Scientist: The target is a putative Xre family DNA-binding protein from Gammaproteobacteria: MKTTAFGRYLRKLRIDKGMILKDLADALGVSSAYLSALELGKKNISDEVVNQIIGLYGLNANEANELRDAATVSQPVVKFDLKNANSQERELVAVFARKYQEMSPEKKEKLMDFLEG

The starting binder is a nanobody, numbered sequentially rather than by an antibody scheme: QVQLVESGGGLVQTGGSLRLSCAASGRTDSIRIMGWFRQAPGKEREFVSSISRSRGRTFYANSVKGRFTISRDNAKNTVYLQMNSLKAEDTAVYYCAALPYSLSQGTSRFLYDYWGQGTQVTVSS

A model of the two together, with the target as the first chain:
């Protein structure tokens, strides 16, 4: 699947509101190409754009938080600020960053289960 | 792909109970949250309850708290909704839904990628 959690959420939301991609892009003051890139996870999804969508569609606090959560898991880049991390934490992050793409789907799901628990 | 099949709906008197089941099949290891939604005639599909995969964290719509209980049987890939103290306003088609990530309570219908066909619950006085 090419889409992200944010992209799938936003498409369902805008369709529910009777809007195609161009309508939303126009309302946000961005190009259709830029909005498509956000929906595909190819560009950073800024807090400003998310806040604009929340305001435009009148999302309540719970809906807004869920849109923000979808954006979080849809970013093309995740950064770790390790200034205050100990050496074990720094190694953990570095090893994960090297290995995550090599992990089998089964191992990724088991790791997610562990982290959620 | 994930397939969801609901069962357990029916006709019940006010104050009665029903237990809904939702069996998941296919690539069920990708499911992080399962939820129940309902849709009364002329209304939008609304959130009822959700349960997370690993810790069984549960969330409920205010209208059903204390009356409905969501639970999960991991061995059977099945989620249940125990509905007690049923009221006329609980009449609806109940839908099971599945969500592939866990950073959410799962309360918005827009989060869910997979849906069952629905099962009718009718509460009469």

Where does it sit?

Colleague: On a mostly helical surface. CDR3 covers target Y9, K12, D16 and E66, while CDR1 and CDR2 face the target's acidic E109, D113 and E116. All structures and binding changes here are computed, not measured.

Scientist: Binder S102 hydrogen-bonds to target E116, and R109 forms a salt bridge with target D16. Is S102T with R109D bad news for binding?

Colleague: Yes, very bad news in the prediction. No reliable pose emerges. Aspartate may repel D16, though the threonine could also contribute.

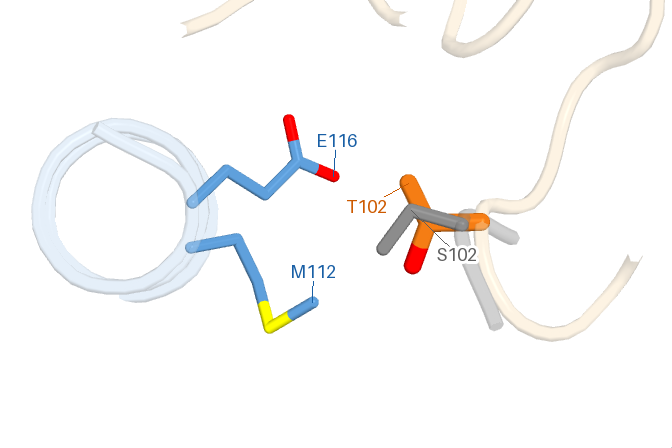
S102T beside target M112 and E116, with the old side chain gray, the new one orange and target residues blue. Throughout, dashed lines are the polar contacts of just the one model drawn; a bond that most other predictions lack is treated as absent in the text.

Scientist: Binder T107 hydrogen-bonds to target N62 and E66, and F110 rests against target Y9, K12, L13 and D16. Would a T107F, F110W variant be stronger or weaker?

Colleague: Stronger, the prediction suggests, so it becomes the current lead. F107 lies against N62 and E66, keeping its backbone bond to E66. W110 reaches target L59 and E63 and hydrogen-bonds to D16. Extra buried surface may explain the gain, but neither mutation is isolated.

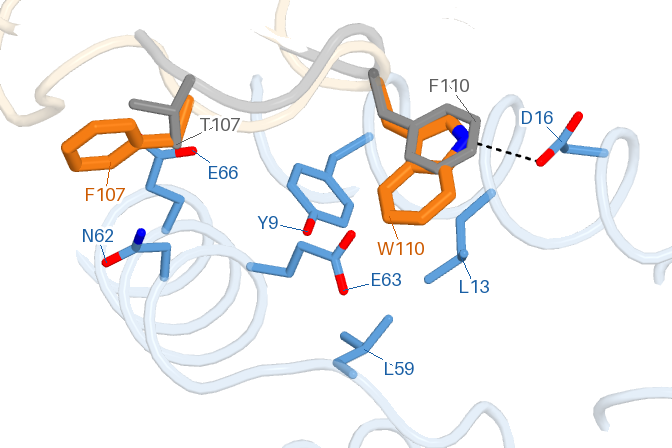
F110W and T107F among target Y9, D16, L59, N62 and E66.

Scientist: Binder R53 pairs with target E109 and D113, and Y112's backbone bonds to target K12. Does R53N with Y112D damage the interface?

Colleague: Yes, predicted binding suffers badly, with no dependable pose. Losing a positive charge beside two acids is a plausible cause.

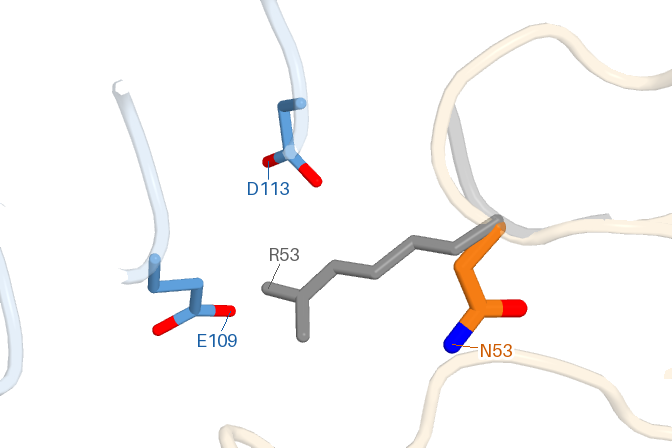
R53N overlaid on the earlier pose, near target E109 and D113.

Scientist: Say we engineer R53E and Y112W at those same positions, plus Y101F, where the tyrosine touches target A5. Gain, loss or no real change?

Colleague: A large predicted loss. The binder's placement is uncertain, but glutamate would presumably be repelled by the acids that R53 attracts.

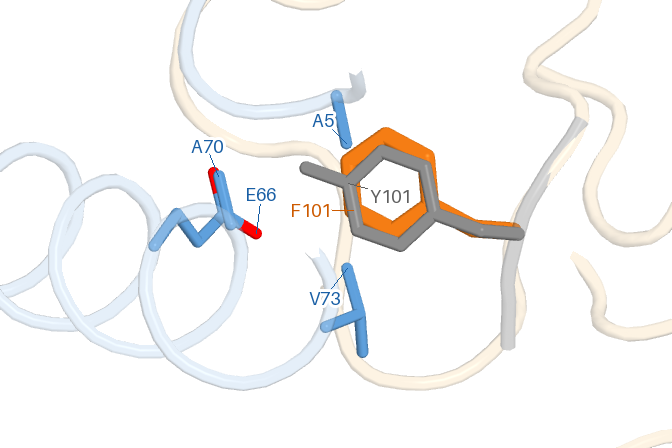
Y101F overlaid on the earlier pose, near target A5, A70 and V73.

Scientist: Binder R55 contacts target E116 and G117, R109 pairs with target D16, and L111 sits against target Y9 and E66. Which binds more tightly, an R55S, R109K, L111D variant or the current lead?

Colleague: The current lead, by a wide predicted margin. The variant finds no convincing pose. I suspect L111D, which puts an acid in a hydrophobic contact beside E66.

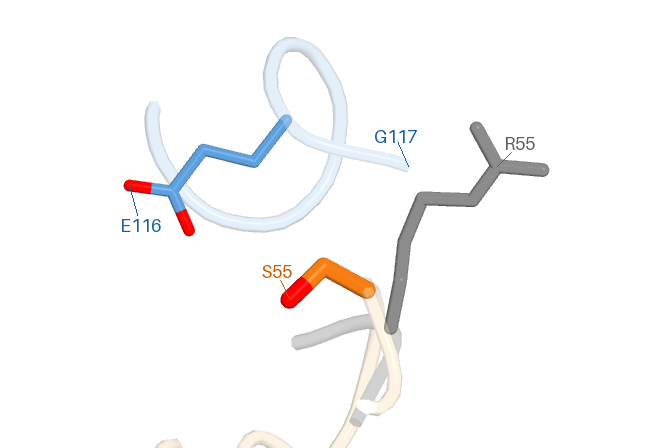
R55S beside target E116 and G117.

Scientist: Binder F107 lies against target N62 and E66, and S108 hydrogen-bonds to target Y9 and E66. Would F107K with S108R be an upgrade?

Colleague: No, a steep predicted downgrade, without a trustworthy pose. Positive charges might suit E66, but these long side chains may not fit.

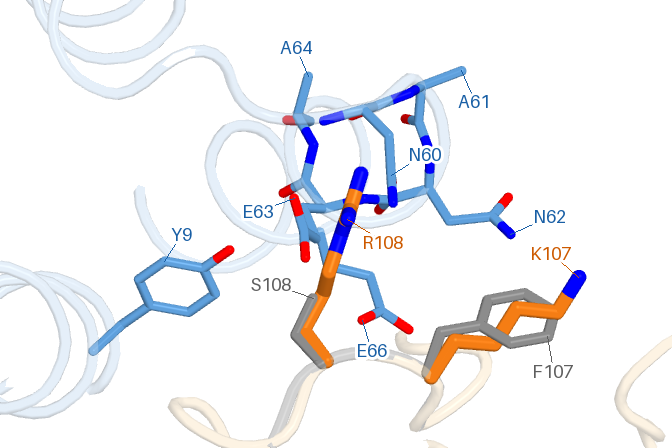
S108R and F107K overlaid on the earlier pose, near target Y9, N62 and E66.

Scientist: Binder L111 touches target Y9 and E66, next to Y112's backbone bond with target K12. Is L111N with Y112G bad news?

Colleague: Yes, modelled binding falls sharply and the pose is unresolved. Asparagine probably weakens hydrophobic packing, while glycine may loosen the loop.

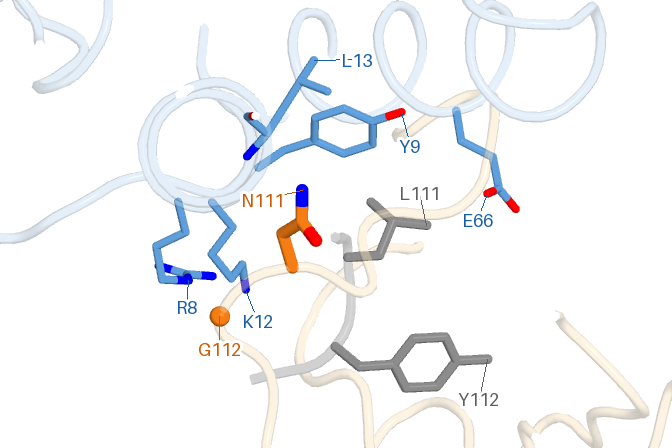
L111N and Y112G overlaid on the earlier pose, near target Y9, K12 and E66.

Scientist: Binder S108 bonds to target Y9 and E66, and W110 covers the patch around target L13. Is an S108D, W110P variant a stronger or weaker candidate?

Colleague: Much weaker, as modelled. The binder shifts, and neither new residue holds a lasting contact. Proline lacks both the aromatic ring and a backbone NH, and aspartate may repel E66.

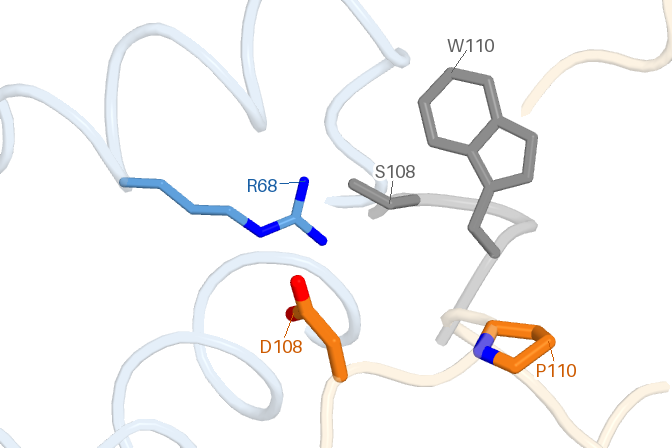
W110P and S108D with target R68, the old binder overlaid on the new pose.

Scientist: Binder D29 sits near the similarly charged target E109, and G106's backbone bonds to target E66. Does D29R with G106Y harm the interface?

Colleague: Yes, binding is expected to suffer greatly. R29 gains a salt bridge to E109, but Y106 only grazes E66, and binder S104 and Q105 lose their bonds to it. Disturbing that loop probably outweighs the new charge pair.

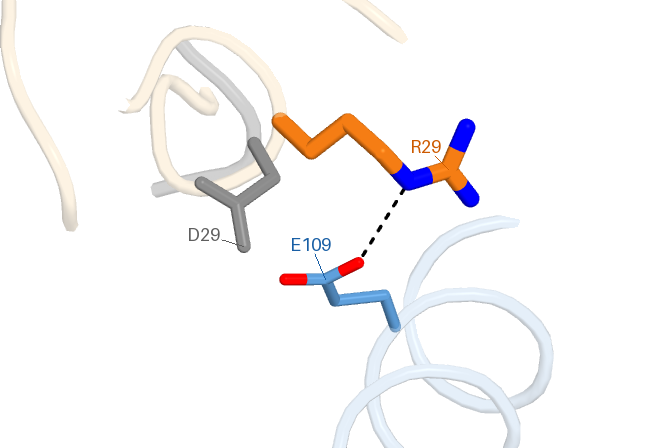
D29R beside target E109.

Scientist: Binder R32 pairs with target D113 and E116, P100 brushes target R8, and W110 covers target Y9 and L13. With R32V, P100W and W110D, is it gain, loss or little change?

Colleague: A heavy computed loss, leaving no credible pose. Removing salt bridges and aromatic packing together probably undermines both parts of the site.

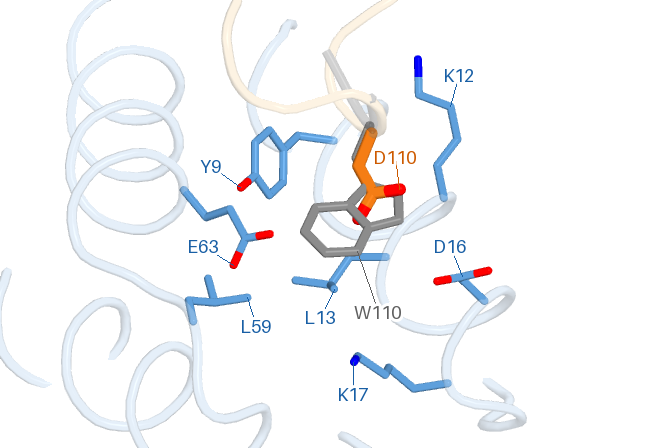
W110D overlaid on the earlier pose, near target Y9, K12, L13 and D16.

Scientist: Binder D29 still neighbors target E109, W110 bonds to target D16, and L111 touches target Y9 and E66. Compare D29G, W110F and L111V together with the current lead: which binds more tightly?

Colleague: The variant is predicted to, and becomes the current lead. G29 hardly meets E109, while binder R27 gains a salt bridge to it. F110 resumes its original contacts and V111 keeps leucine's partners, though binder S108 lets go of Y9. Relieved repulsion may help, but the mutations' effects cannot be separated.

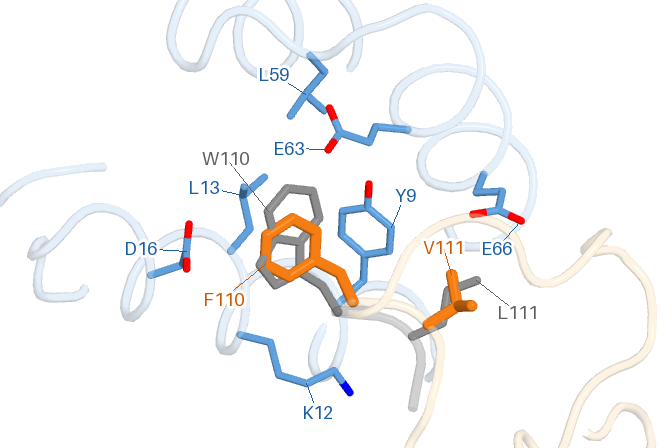
W110F and L111V among target Y9, K12, L13, D16 and E66.

Scientist: Binder R27 now pairs with target E109, Y101 covers target A5, A70 and V73, and G106 bonds to target E66. Suppose someone swaps in R27S, Y101I and G106R. An upgrade?

Colleague: No, a major downgrade in predicted binding. S27 has no stable partner, I101 keeps only A5, and R106 scarcely reaches E66. Each mutation sheds contacts, so all may contribute.

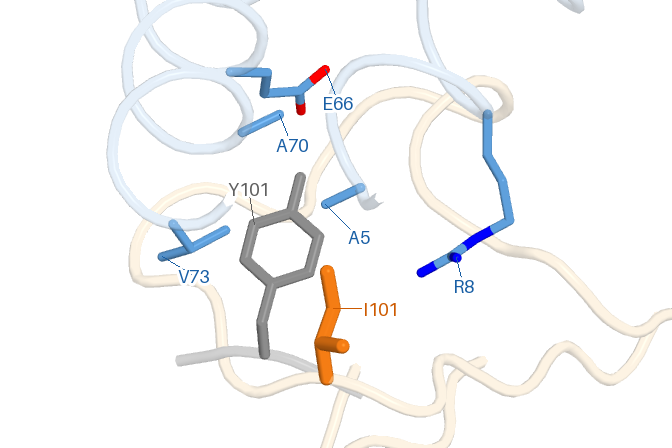
Y101I beside target A5, A70 and V73.

Scientist: Binder F107 contacts target N62 and E66, R109 pairs with target D16, and V111 touches target Y9 and E66. Are F107R, R109Y and V111F bad news?

Colleague: Yes, the prediction is far worse. R107 keeps the same partners and F111 adds target A5 and A70, but Y109 loses the salt bridge. The larger F111 may also crowd binder Y101, which loses A70.

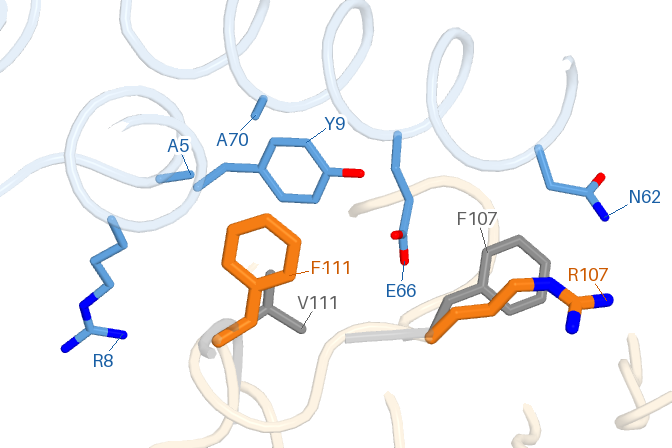
V111F and F107R near target Y9, N62, E66 and A70, the old binder overlaid on the new pose.

Scientist: Binder G29 skims target E109, and S54 hydrogen-bonds to target E116. Would G29E with S54T be stronger or weaker?

Colleague: Far weaker, by the prediction. T54 touches target D113 instead of E116. E29 makes little contact, and E109 pairs with binder R53 instead of R27. The lost hydrogen bond and restored negative charge are both plausible causes.

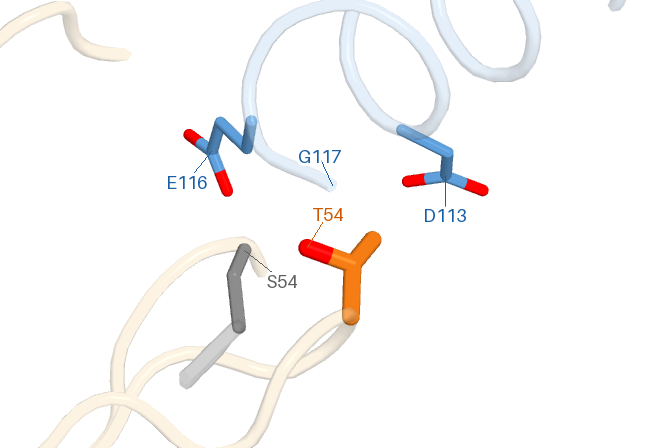
S54T beside target D113, E116 and G117.

Scientist: Binder R53 pairs with target D113, Y101 covers target A5, A70 and V73, and F107 meets target N62 and E66. Do R53M, Y101K and F107I damage the interface?

Colleague: Yes, severely, as modelled. The pose moves, M53 disengages, K101 retains only V73, and I107's backbone bonds to target D69. Losing both a charge pair and aromatic packing likely matters.

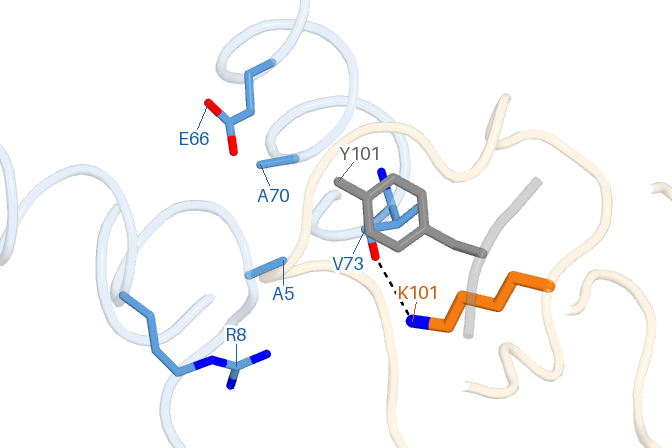
Y101K beside target A5, A70 and V73.

Scientist: Binder G106 bonds to target E66, and V111 rests on target Y9 and E66. Say we introduce G106N and V111K. Gain, loss or neither?

Colleague: A large expected loss, with no settled pose to explain it. Burying lysine may be costly, and the loop may need glycine's flexibility.

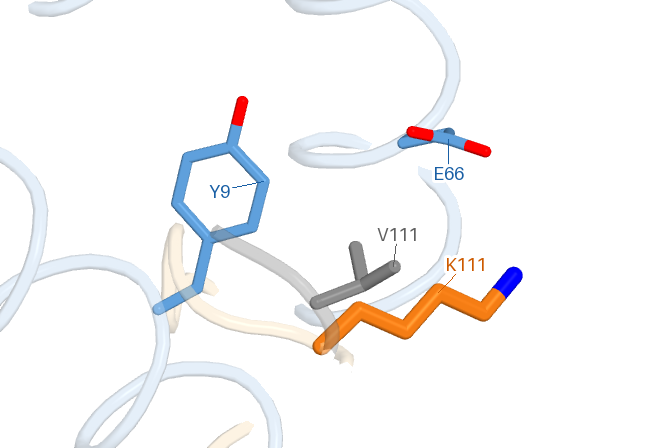
V111K overlaid on the earlier pose, near target Y9 and E66.

Scientist: Binder R27 pairs with target E109, F107 meets target N62 and E66, and the binder's own D113 bridges target R8 and K12. Which binds more tightly, an R27E, F107L, D113N variant or the current lead?

Colleague: The current lead, by far, in the prediction. The binder repositions, L107's backbone bonds to target D69, and neither E27 nor N113 keeps a partner. The missing salt bridges probably contribute.

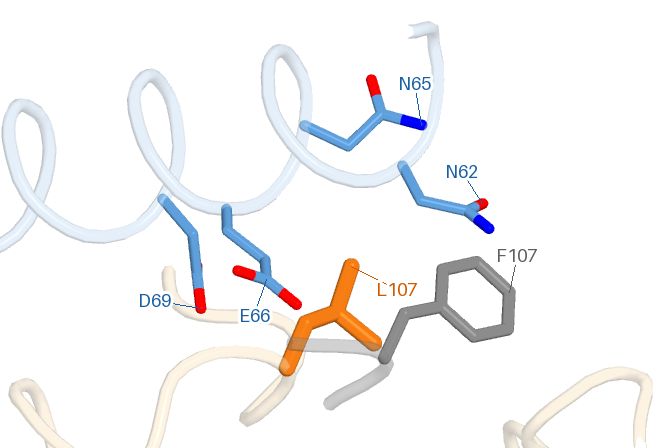
F107L beside target N62, E66 and D69.

Scientist: Which design is best overall?

Colleague: The current lead, carrying D29G, T107F and L111V, is predicted to bind far better than the start: QVQLVESGGGLVQTGGSLRLSCAASGRTGSIRIMGWFRQAPGKEREFVSSISRSRGRTFYANSVKGRFTISRDNAKNTVYLQMNSLKAEDTAVYYCAALPYSLSQGFSRFVYDYWGQGTQVTVSS

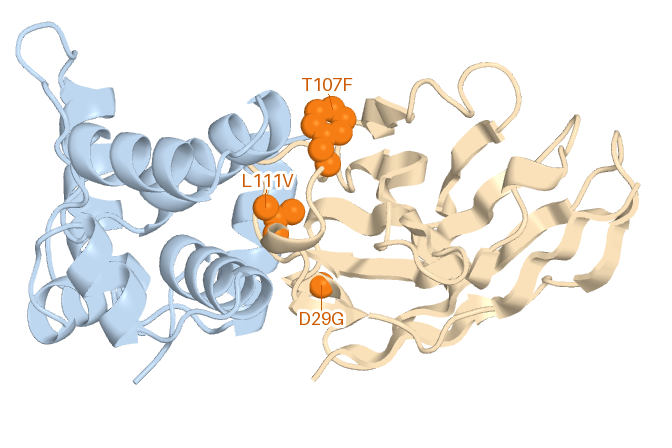
The final complex, target pale blue and binder pale orange, with side chains changed from the start as orange spheres.

Scientist: What does this target want from a binder?

Colleague: The predictions favor hydrophobic packing flanked by matched charges. In CDR3, that means tyrosine at 101 against target A5, A70 and V73, phenylalanine at 107 against target N62, and phenylalanine or tryptophan at 110 with valine or leucine at 111 around target Y9. Small G106 and S108 seem to help the backbone hold target E66.

They also favor binder arginines at 27, 32 and 53 facing the target's acidic helix, and serines at 54 and 102 bonding to its E116. Binder R109 suits target D16, and binder D113 suits target R8 and K12.

They discourage acids facing the acidic helix, bulk at 106, polar or charged residues at 111, and losing the ring at 110. Because every variant combines mutations, these preferences for single positions remain inferences.